Design review of a helical minibinder against an Ellagibacter DUF721 domain-containing protein

The starting design was a 75-residue minibinder that set three helices against a DUF721 domain-containing protein from Ellagibacter. Every structure and effect described here came from a computed prediction, not a measurement.

Starting design: NSEREELEEAAIESVFKIYEEVRKSGDAELASEIFNPLIRVLKDMGFKEAATIAEGFFSLAMFEMEEEAEEEESS

Target, possibly a single domain of the protein: MARIGKEMARLFSSLPTDEKTLIARRAAEVRTMWKDAIEYVYKENAPYVLDHVNAVYIKEEEGIRSLYVYMDDGNFRSDVHCRQHLIMLRLHERFGERIDEFKTYPSRFDMRKRHPYRDVCETKSESSRSVPLSPEEKTEVEQMVSSVENPSLRRALEKAMVTDREWKKGERS

This is the structural model for those sequences.
Amino acid sequence: MARIGKEMARLFSSLPTDEKTLIARRAAEVRTMWKDAIEYVYKENAPYVLDHVNAVYIKEEEGIRSLYVYMDDGNFRSDVHCRQHLIMLRLHERFGERIDEFKTYPSRFDMRKRHPYRDVCETKSESSRSVPLSPEEKTEVEQMVSSVENPSLRRALEKAMVTDREWKKGERS
Amino acid sequence: NSEREELEEAAIESVFKIYEEVRKSGDAELASEIFNPLIRVLKDMGFKEAATIAEGFFSLAMFEMEEEAEEEESS
């Protein structure tokens, strides 16, 4: 893992933008396939399982295609491991993705901050419980998007980020 | 429509620049806070390809931060 990951990170950083875009599309495919497989196997319980998944990768080395799953809860990780054959069957039958090895690992502290599948219990279409940001908080968002050259995209992104932060502020207060 | 294609290409370049800033920060929470609304905005604007690429860059950024954390631990 660490040696192969180090080589891949170095290769990614040296690639032209077009090639990075192709790699990004593959990563998006893996994210989507994993979500589908977990929703299929776990049904209504899938959101709880996905909330504990911090990263998922598919790597092929010397013809061996391995799925790496990092989870921050031991009970959920053990359950996912026990159901690996159902998950691999769904990946193969739905997407043509053959997995030779299924590996589950505990997430480290920094990795536990990563929630790529978090969509838990928030009402994405509603913000009735949001709390307005202070002027200082809004300025912080403006600075984060200041490098976006397209004015229409920058304004839309700023508005969306403010909305998301106002919702999170209301949810946690 | 060549005007729409130019606007979407500019959006893809903006996505790439955002990815670079997120990676410079090394902050996974910041990555989520920017990419989730970015993807949503791109879809709302009708830029489906840019949104797909943004989802990919989000996943790529998270992968790269994990690899860097492993590298620091083993050094």

Helix 1 reached target Thr17 and the loop from Ser147 to Glu149. Helix 2 laid hydrophobic side chains along target Leu153, Leu157 and Met161, with salt bridges alongside. Helix 3 ran from the target helix bearing Thr21 and Arg25, across the strands carrying Tyr57 and Tyr70, to the loop from Arg108 to Arg114. Each variant was built on the best binder so far, called the reference, and compared with it.

The first variant, I34R/I53E/E55M/F57I, came out about level with the start in the prediction. In helix 2, Arg34 kept the contact with target Met161 and added a hydrogen bond to the Met144 backbone. In helix 3, Glu53 hydrogen-bonded to target Thr21, binder Met55 stayed peripheral, and the smaller Ile57 held target Ala24 but lost Lys20. Two hydrophobic contacts disappeared elsewhere, so gains and losses may have cancelled. The mutations were not kept.

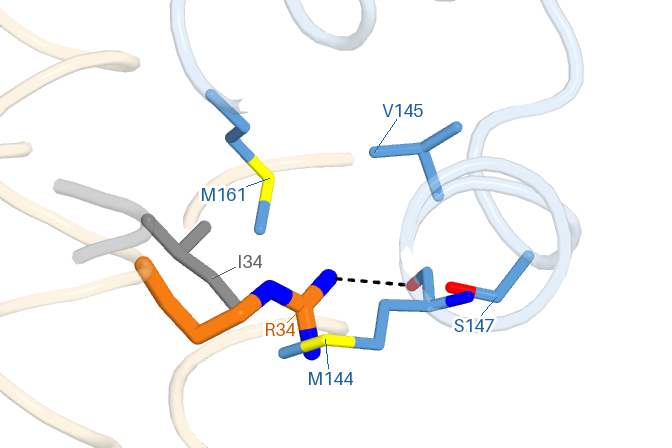
I34R beside target Met144 and Met161, with the old side chain in gray, the new one in orange and target residues in blue. Here and below, any dashes link polar atoms that lie close in one sampled model; a bond that most other predictions lack is treated as absent in the text.

K17M/I53V raised computed binding and became the reference. Binder Met17 gave up the lysine's salt bridge to target Glu149 and found no lasting partner, while Val53 rested on target Thr21 as isoleucine had. These local changes did not explain the gain. The binder may have seated better overall, since its Ala28, Ser32 and Leu60 picked up target Phe109, Arg114 and Tyr57, respectively.

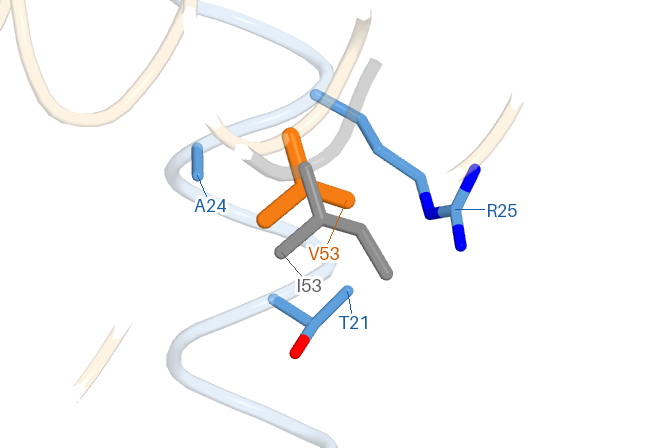
I53V with target Thr21, Ala24 and Arg25.

E21D/E33I/F63H/E72R fell far behind in the prediction, and the binder could not be placed reliably. In the reference, binder Glu33 had formed salt bridges with target Arg114 and Arg165, and binder Phe63 had nestled among target Tyr57, Lys59, Tyr68 and Tyr70. The other two positions had only grazed the target. Removing the charge or putting a polar ring in that aromatic site was therefore the likelier cause.

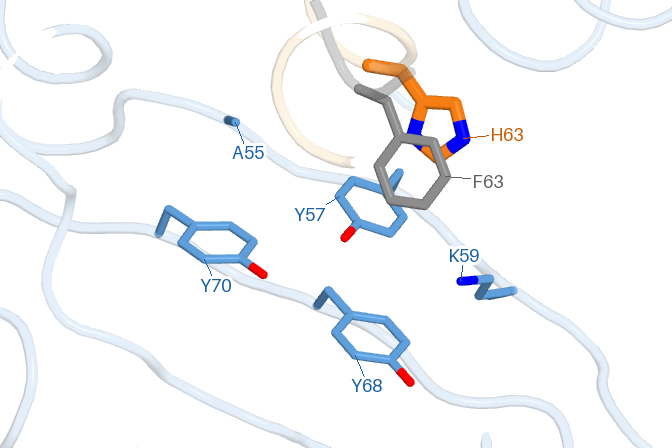
F63H among target Tyr57, Lys59, Tyr68 and Tyr70.

A28P/E29F was predicted to be very harmful and gave no dependable binding arrangement. Early in helix 2, Ala28 had lain against target Phe109, while its neighbour Glu29 had just brushed target Met111. Proline restricts the backbone and might have distorted this stretch, but the two mutations could not be separated.

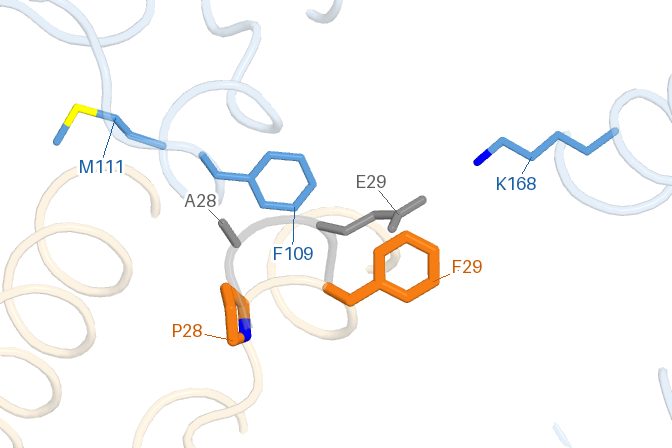
A28P and E29F near target Phe109, Met111 and Lys168.

With S32H/E70A, computed binding went down sharply. Ser32 in helix 2 had hydrogen-bonded to the backbone of target Arg114; histidine bonded to the Asp110 backbone instead and leaned on Lys113 and Arg114. Ala70 in helix 3 lost the glutamate's hydrogen bond to target Tyr70 and its contact with Arg108. Binder Ala28 also left target Phe109, and binder Glu29 came near the like-charged target Asp110, suggesting a poorer fit along this loop.

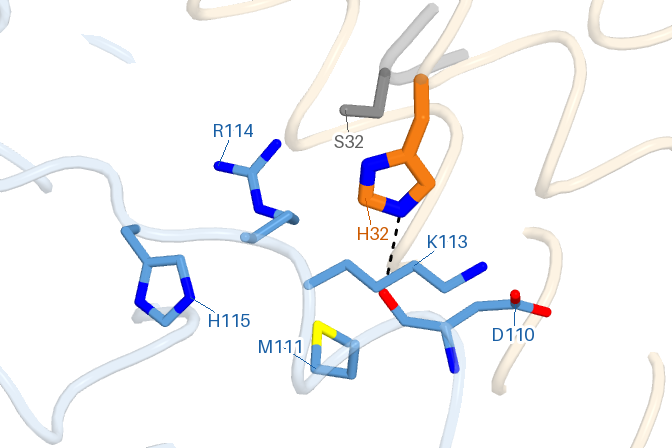
S32H beside target Asp110, Lys113 and Arg114.

The next variant, E29F/S32H, came out far behind in the prediction, with its position on the target uncertain. It put two rings where the binder had faced target Met111 and Arg114, and removed the serine that had bonded to the loop backbone. Crowding was plausible, though there were no trustworthy new contacts to confirm it.

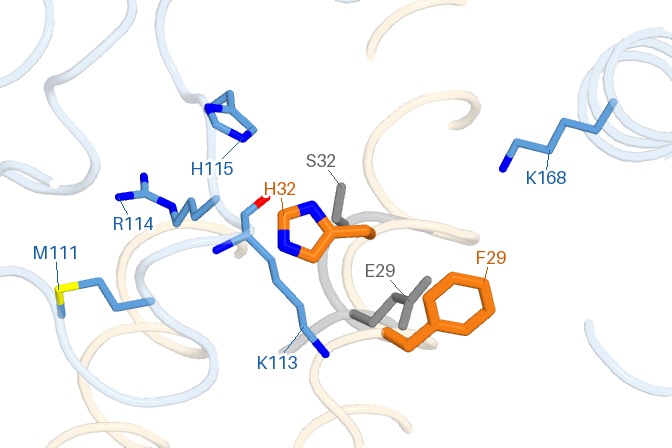
E29F and S32H with target Met111, Arg114 and His115.

S32H/E64M was predicted to be strongly harmful. Binder His32 still touched target Arg114 but made no backbone hydrogen bond. Met64 in helix 3 reached target Ala9 and Phe12, where glutamate had made no regular contact. As with S32H/E70A, contacts with target Phe109, Pro116 and Tyr57 were lost. Three setbacks sharing His32 suggested that the position favored a small residue, although the mutation was never tried alone.

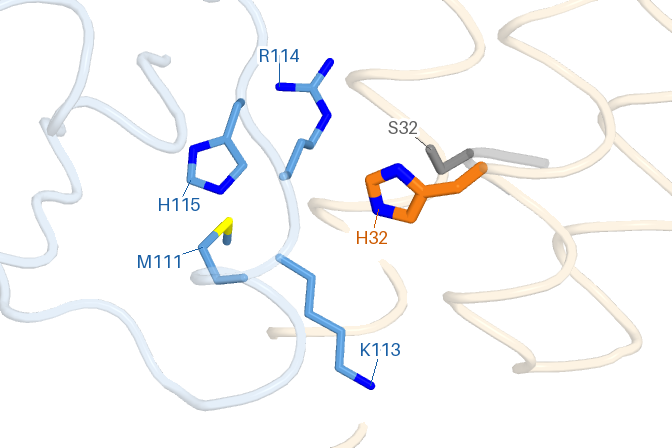
S32H against target Met111, Lys113, Arg114 and His115.

E13K/E70A lowered computed binding by a large margin, and the binder shifted on the target. With its charge reversed, position 13 in helix 1 moved from the edge of target Thr17 toward Ser14 and Leu15. Binder Ala70 again lacked the bond to target Tyr70, and helix 2 lost contacts with target Phe109 and Arg114. New packing along helix 1 apparently did not compensate, and either mutation could have contributed.

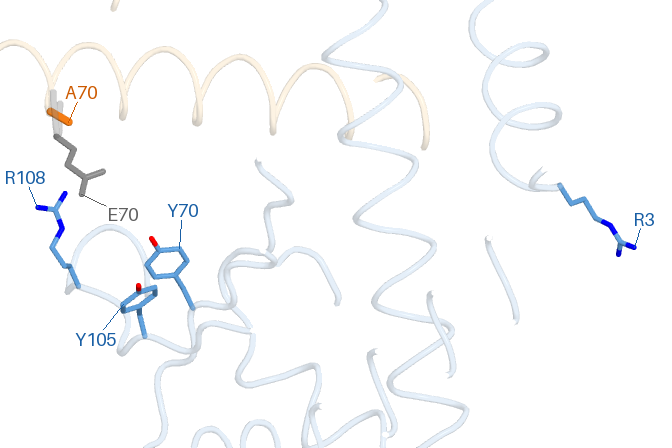
E70A near target Tyr70, Tyr105 and Arg108.

S14D/E29F came out ahead in the prediction and was carried forward. Ser14 in helix 1 had only skirted the target, whereas aspartate lay against target Val148 and Glu149 and hydrogen-bonded to the backbone of Glu149 and Asn150. A carboxylate suits the exposed amide groups of such a loop. Binder Phe29 spread over target Asp110, Met111 and Arg114, offering a broad face to the methionine and arginine side chains. Both mutations plausibly helped, and the earlier setbacks with E29F probably depended on its partners.

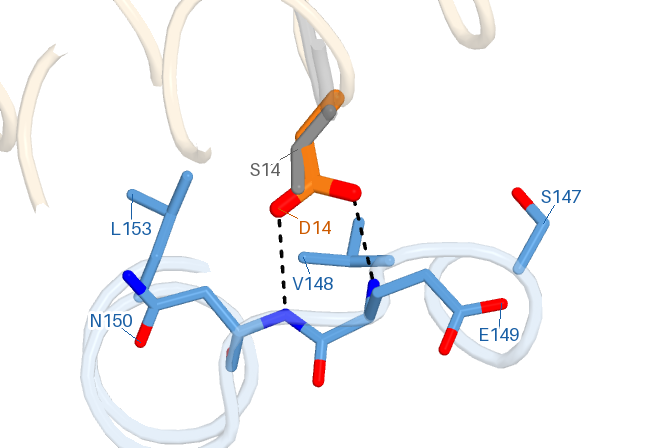
S14D beside target Val148, Glu149 and Asn150.

Computed binding dropped steeply with E13G/S32E/P37H/E66Y. Binder Gly13 lost a hydrogen bond to target Thr17. In helix 2, Glu32 added a bond to the target His115 backbone, and His37 exchanged proline's packing on target Leu157 for a bond to Asp164. In helix 3, Glu66 had hydrogen-bonded to target Ser107 and the Arg108 backbone, but tyrosine turned toward Asn54, Ala55, Met111 and Arg114. The new contacts seemingly could not replace the old ones, and glycine may also have weakened helix 1.

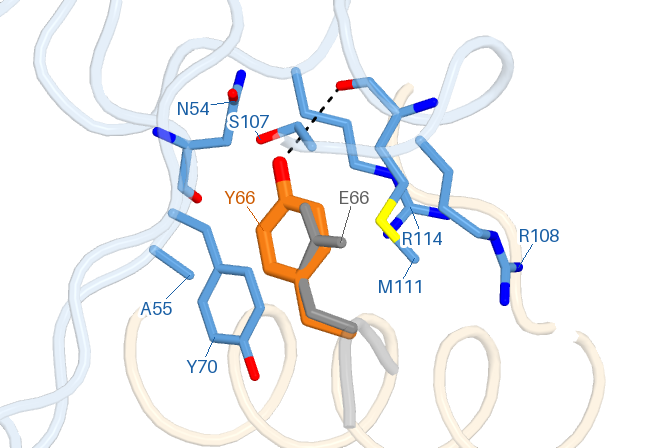
E66Y among target Asn54, Tyr70, Ser107, Arg108 and Met111.

D14E/F16L/E68M/E70A was predicted to be helpful and became the reference. Binder Glu14 preserved both backbone hydrogen bonds despite approaching the negative charge of target Glu149. Leu16 in helix 1 kept phenylalanine's contact with target Lys20 and added Thr17, while binder position 68 remained off the interface. Binder Ala70 surrendered the bond to target Tyr70, but binder Glu67 now supplied one, which may explain why E70A was tolerated here. Binder Glu20 also gained a salt bridge to target Lys20. No single mutation could be credited.

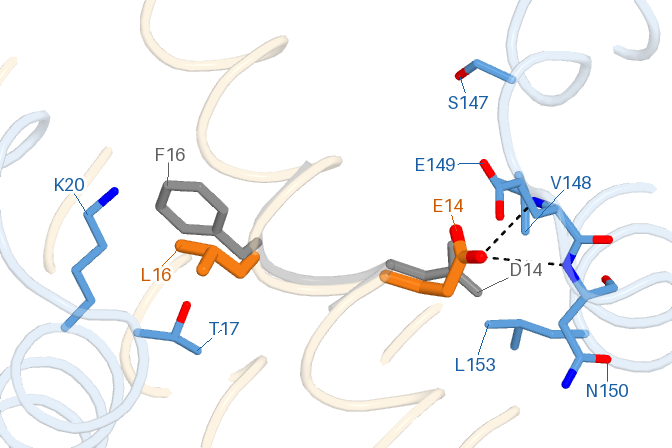
D14E and F16L with target Thr17, Lys20, Glu149 and Asn150.

E20L/A70L left computed binding essentially unchanged and was not adopted. Binder Leu20 traded the new salt bridge for a glancing contact with target Phe12, and binder Leu70, like alanine, scarcely reached target Tyr70. The bridge to target Lys20 thus appeared dispensable.

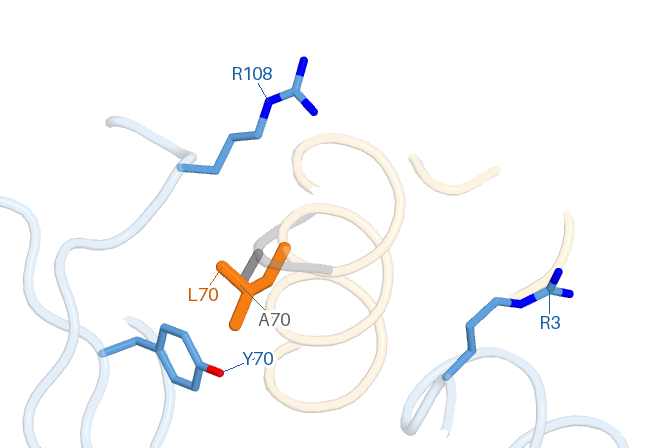
A70L near target Arg3, Tyr70 and Arg108.

E71L/E73N was predicted to be harmless but offered no gain, so the reference stood. Near the end of helix 3, Leu71 lost glutamate's faint contact with the target's N-terminal residues, and Asn73 gave up the salt bridge to target Arg108. An ion pair at a helix end, where water competes for the charges, may have been worth little.

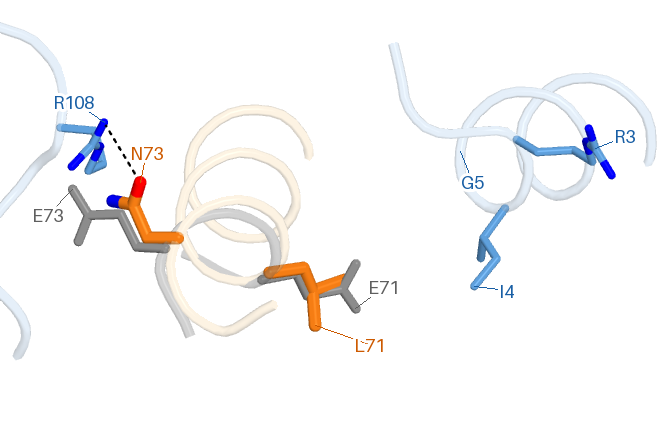
E71L and E73N with target Arg3, Ile4, Gly5 and Arg108.

E9K/E14A/A28V/F57Y finished far behind in the prediction and had no reliable placement. Binder Glu9 had been off the interface, but alanine at 14 removed the carboxylate facing the target's Glu149 loop. Valine added bulk where binder Ala28 had met target Phe109, and tyrosine added a hydroxyl where binder Phe57 had met target Phe12, Lys20 and Ala24. Any of these could have mattered.

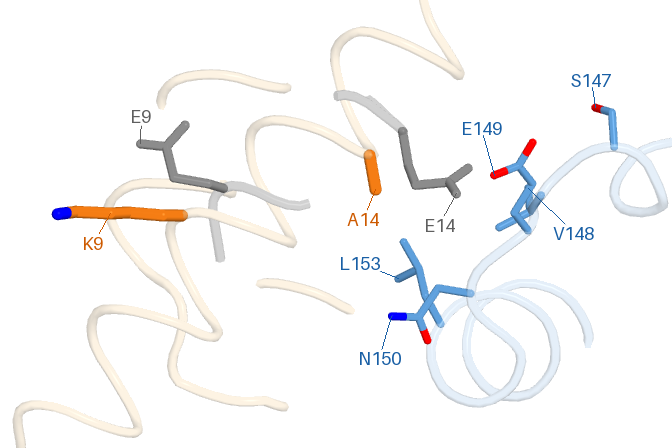
E14A and E9K with target Val148, Glu149 and Asn150.

For E66Y/E73Q, computed binding went down markedly. Binder Tyr66 touched target Tyr70 and Met111 but lost the hydrogen bonds to Ser107 and Arg108, and binder Ala28 and Phe29 lost packing on the same loop. Binder Gln73 dropped its salt bridge to target Arg108. Because losing that bridge had been tolerated with Asn73, the replacement of Glu66 was the stronger suspect.

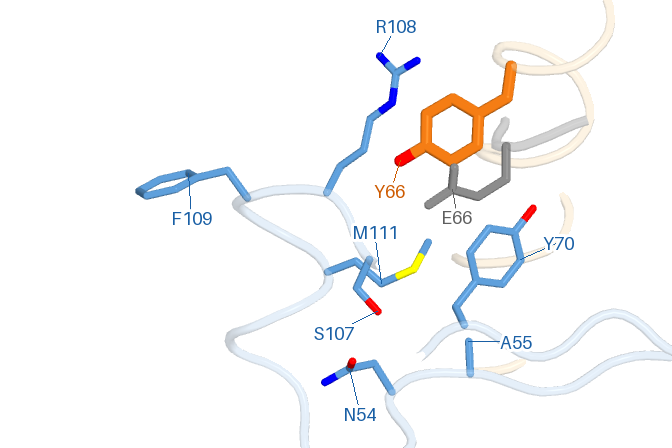
E66Y beside target Tyr70, Ser107, Arg108, Phe109 and Met111.

F29E/M65I was predicted to do considerable harm. Restoring glutamate at binder position 29 erased the packing on target Asp110, Met111 and Arg114. In helix 3, branched Ile65 did not hold target Phe109 as the longer methionine had, and binder Ala28 lost that ring too. The result suggested that nonpolar cover of this loop mattered, without showing which mutation cost more.

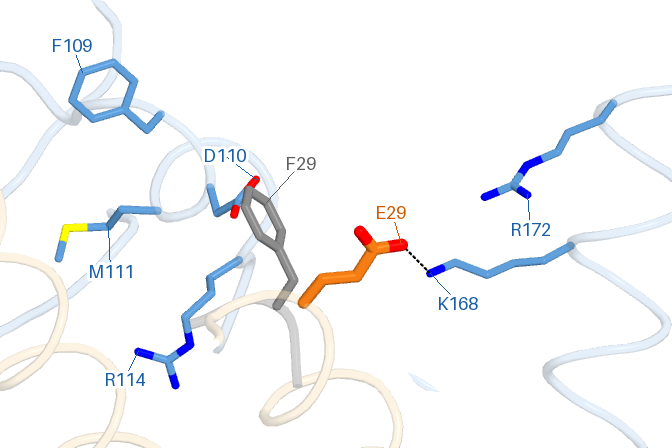
F29E with target Phe109, Asp110, Met111 and Arg114.

F63L/M65Q came out a long way behind in the prediction. Binder Leu63 retained only target Tyr57, letting go of Lys59, Tyr68 and Tyr70, and polar Gln65 lost target Phe109. The bond from binder Glu67 to target Tyr70 also disappeared. Leucine probably could not span the tyrosine-lined surface as a flat ring had, though the loss of binder Met65 may have counted as much.

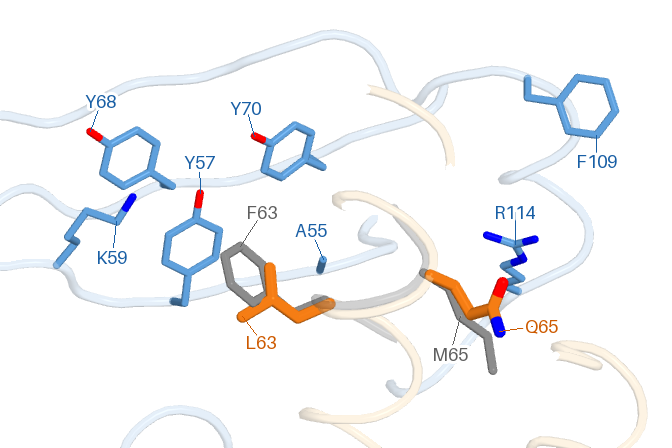
F63L and M65Q among target Tyr57, Lys59, Tyr68, Tyr70 and Phe109.

E14P/F29G/E64K/E67G sent computed binding far down, and no credible complex emerged. Binder Glu64 had lacked a steady partner, but the other three side chains had held the target's Glu149 loop, its Met111 loop, and its Lys59 and Tyr70, respectively. Proline and glycine also tend to destabilize helices, so both the fold and the interface may have suffered.

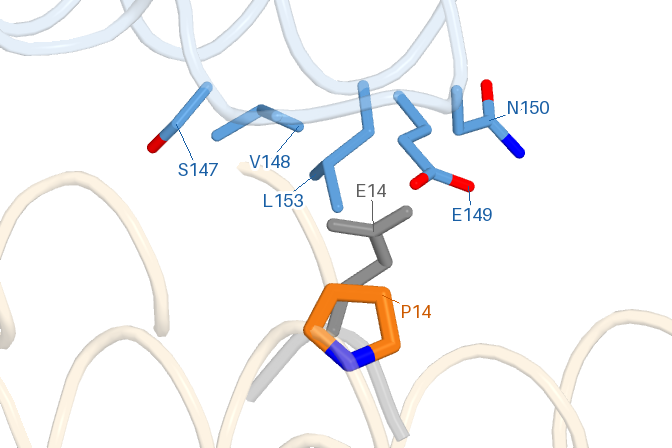
E14P, with the variant laid onto the reference's pose, beside target Val148, Glu149 and Asn150.

The best design overall was the reference established by D14E/F16L/E68M/E70A, differing from the start by S14E/F16L/K17M/E29F/I53V/E68M/E70A. It came out far ahead of the start in the prediction, with a confidently modelled interface.

Final design: NSEREELEEAAIEEVLMIYEEVRKSGDAFLASEIFNPLIRVLKDMGFKEAATVAEGFFSLAMFEMEEMAAEEESS

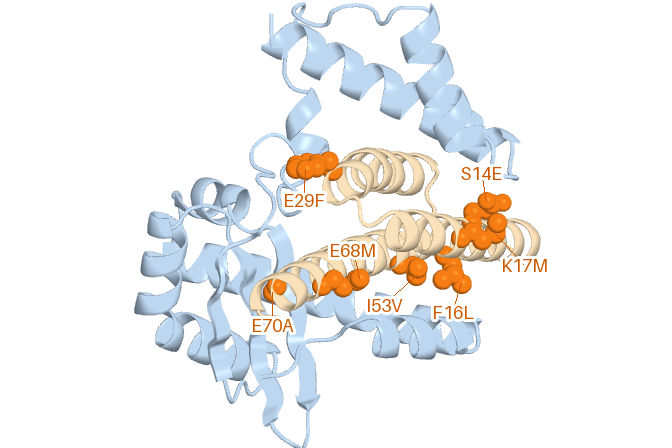
The whole final complex, with the target in pale blue, the binder in pale orange and side chains that differ from the start as orange spheres.

The predictions favored a binder that fitted closely around the target loop from Ser107 to Arg114. On the binder, that meant small residues at 28 and 32, phenylalanine at 29, a long nonpolar side chain at 65 and a hydrogen-bonding glutamate at 66. The target's strands were best served by an aromatic ring at binder position 63, with Glu67 beside it pairing with target Lys59. An acid at binder position 14, either aspartate or glutamate, suited the backbone of target Glu149 and Asn150. Binder Pro37, Leu38, Val41 and Phe57 supplied hydrophobic packing on the target's helices, flanked by salt bridges from binder Glu33, Arg40 and Glu49, though several of these were never varied.

Salt bridges from binder positions 17, 20 and 73 appeared expendable. The predictions disfavored variants with histidine at 32, tyrosine at 66, a smaller or more polar residue at 63, or new prolines and glycines in the helices. Because every variant combined mutations, these preferences for individual positions remained inferences.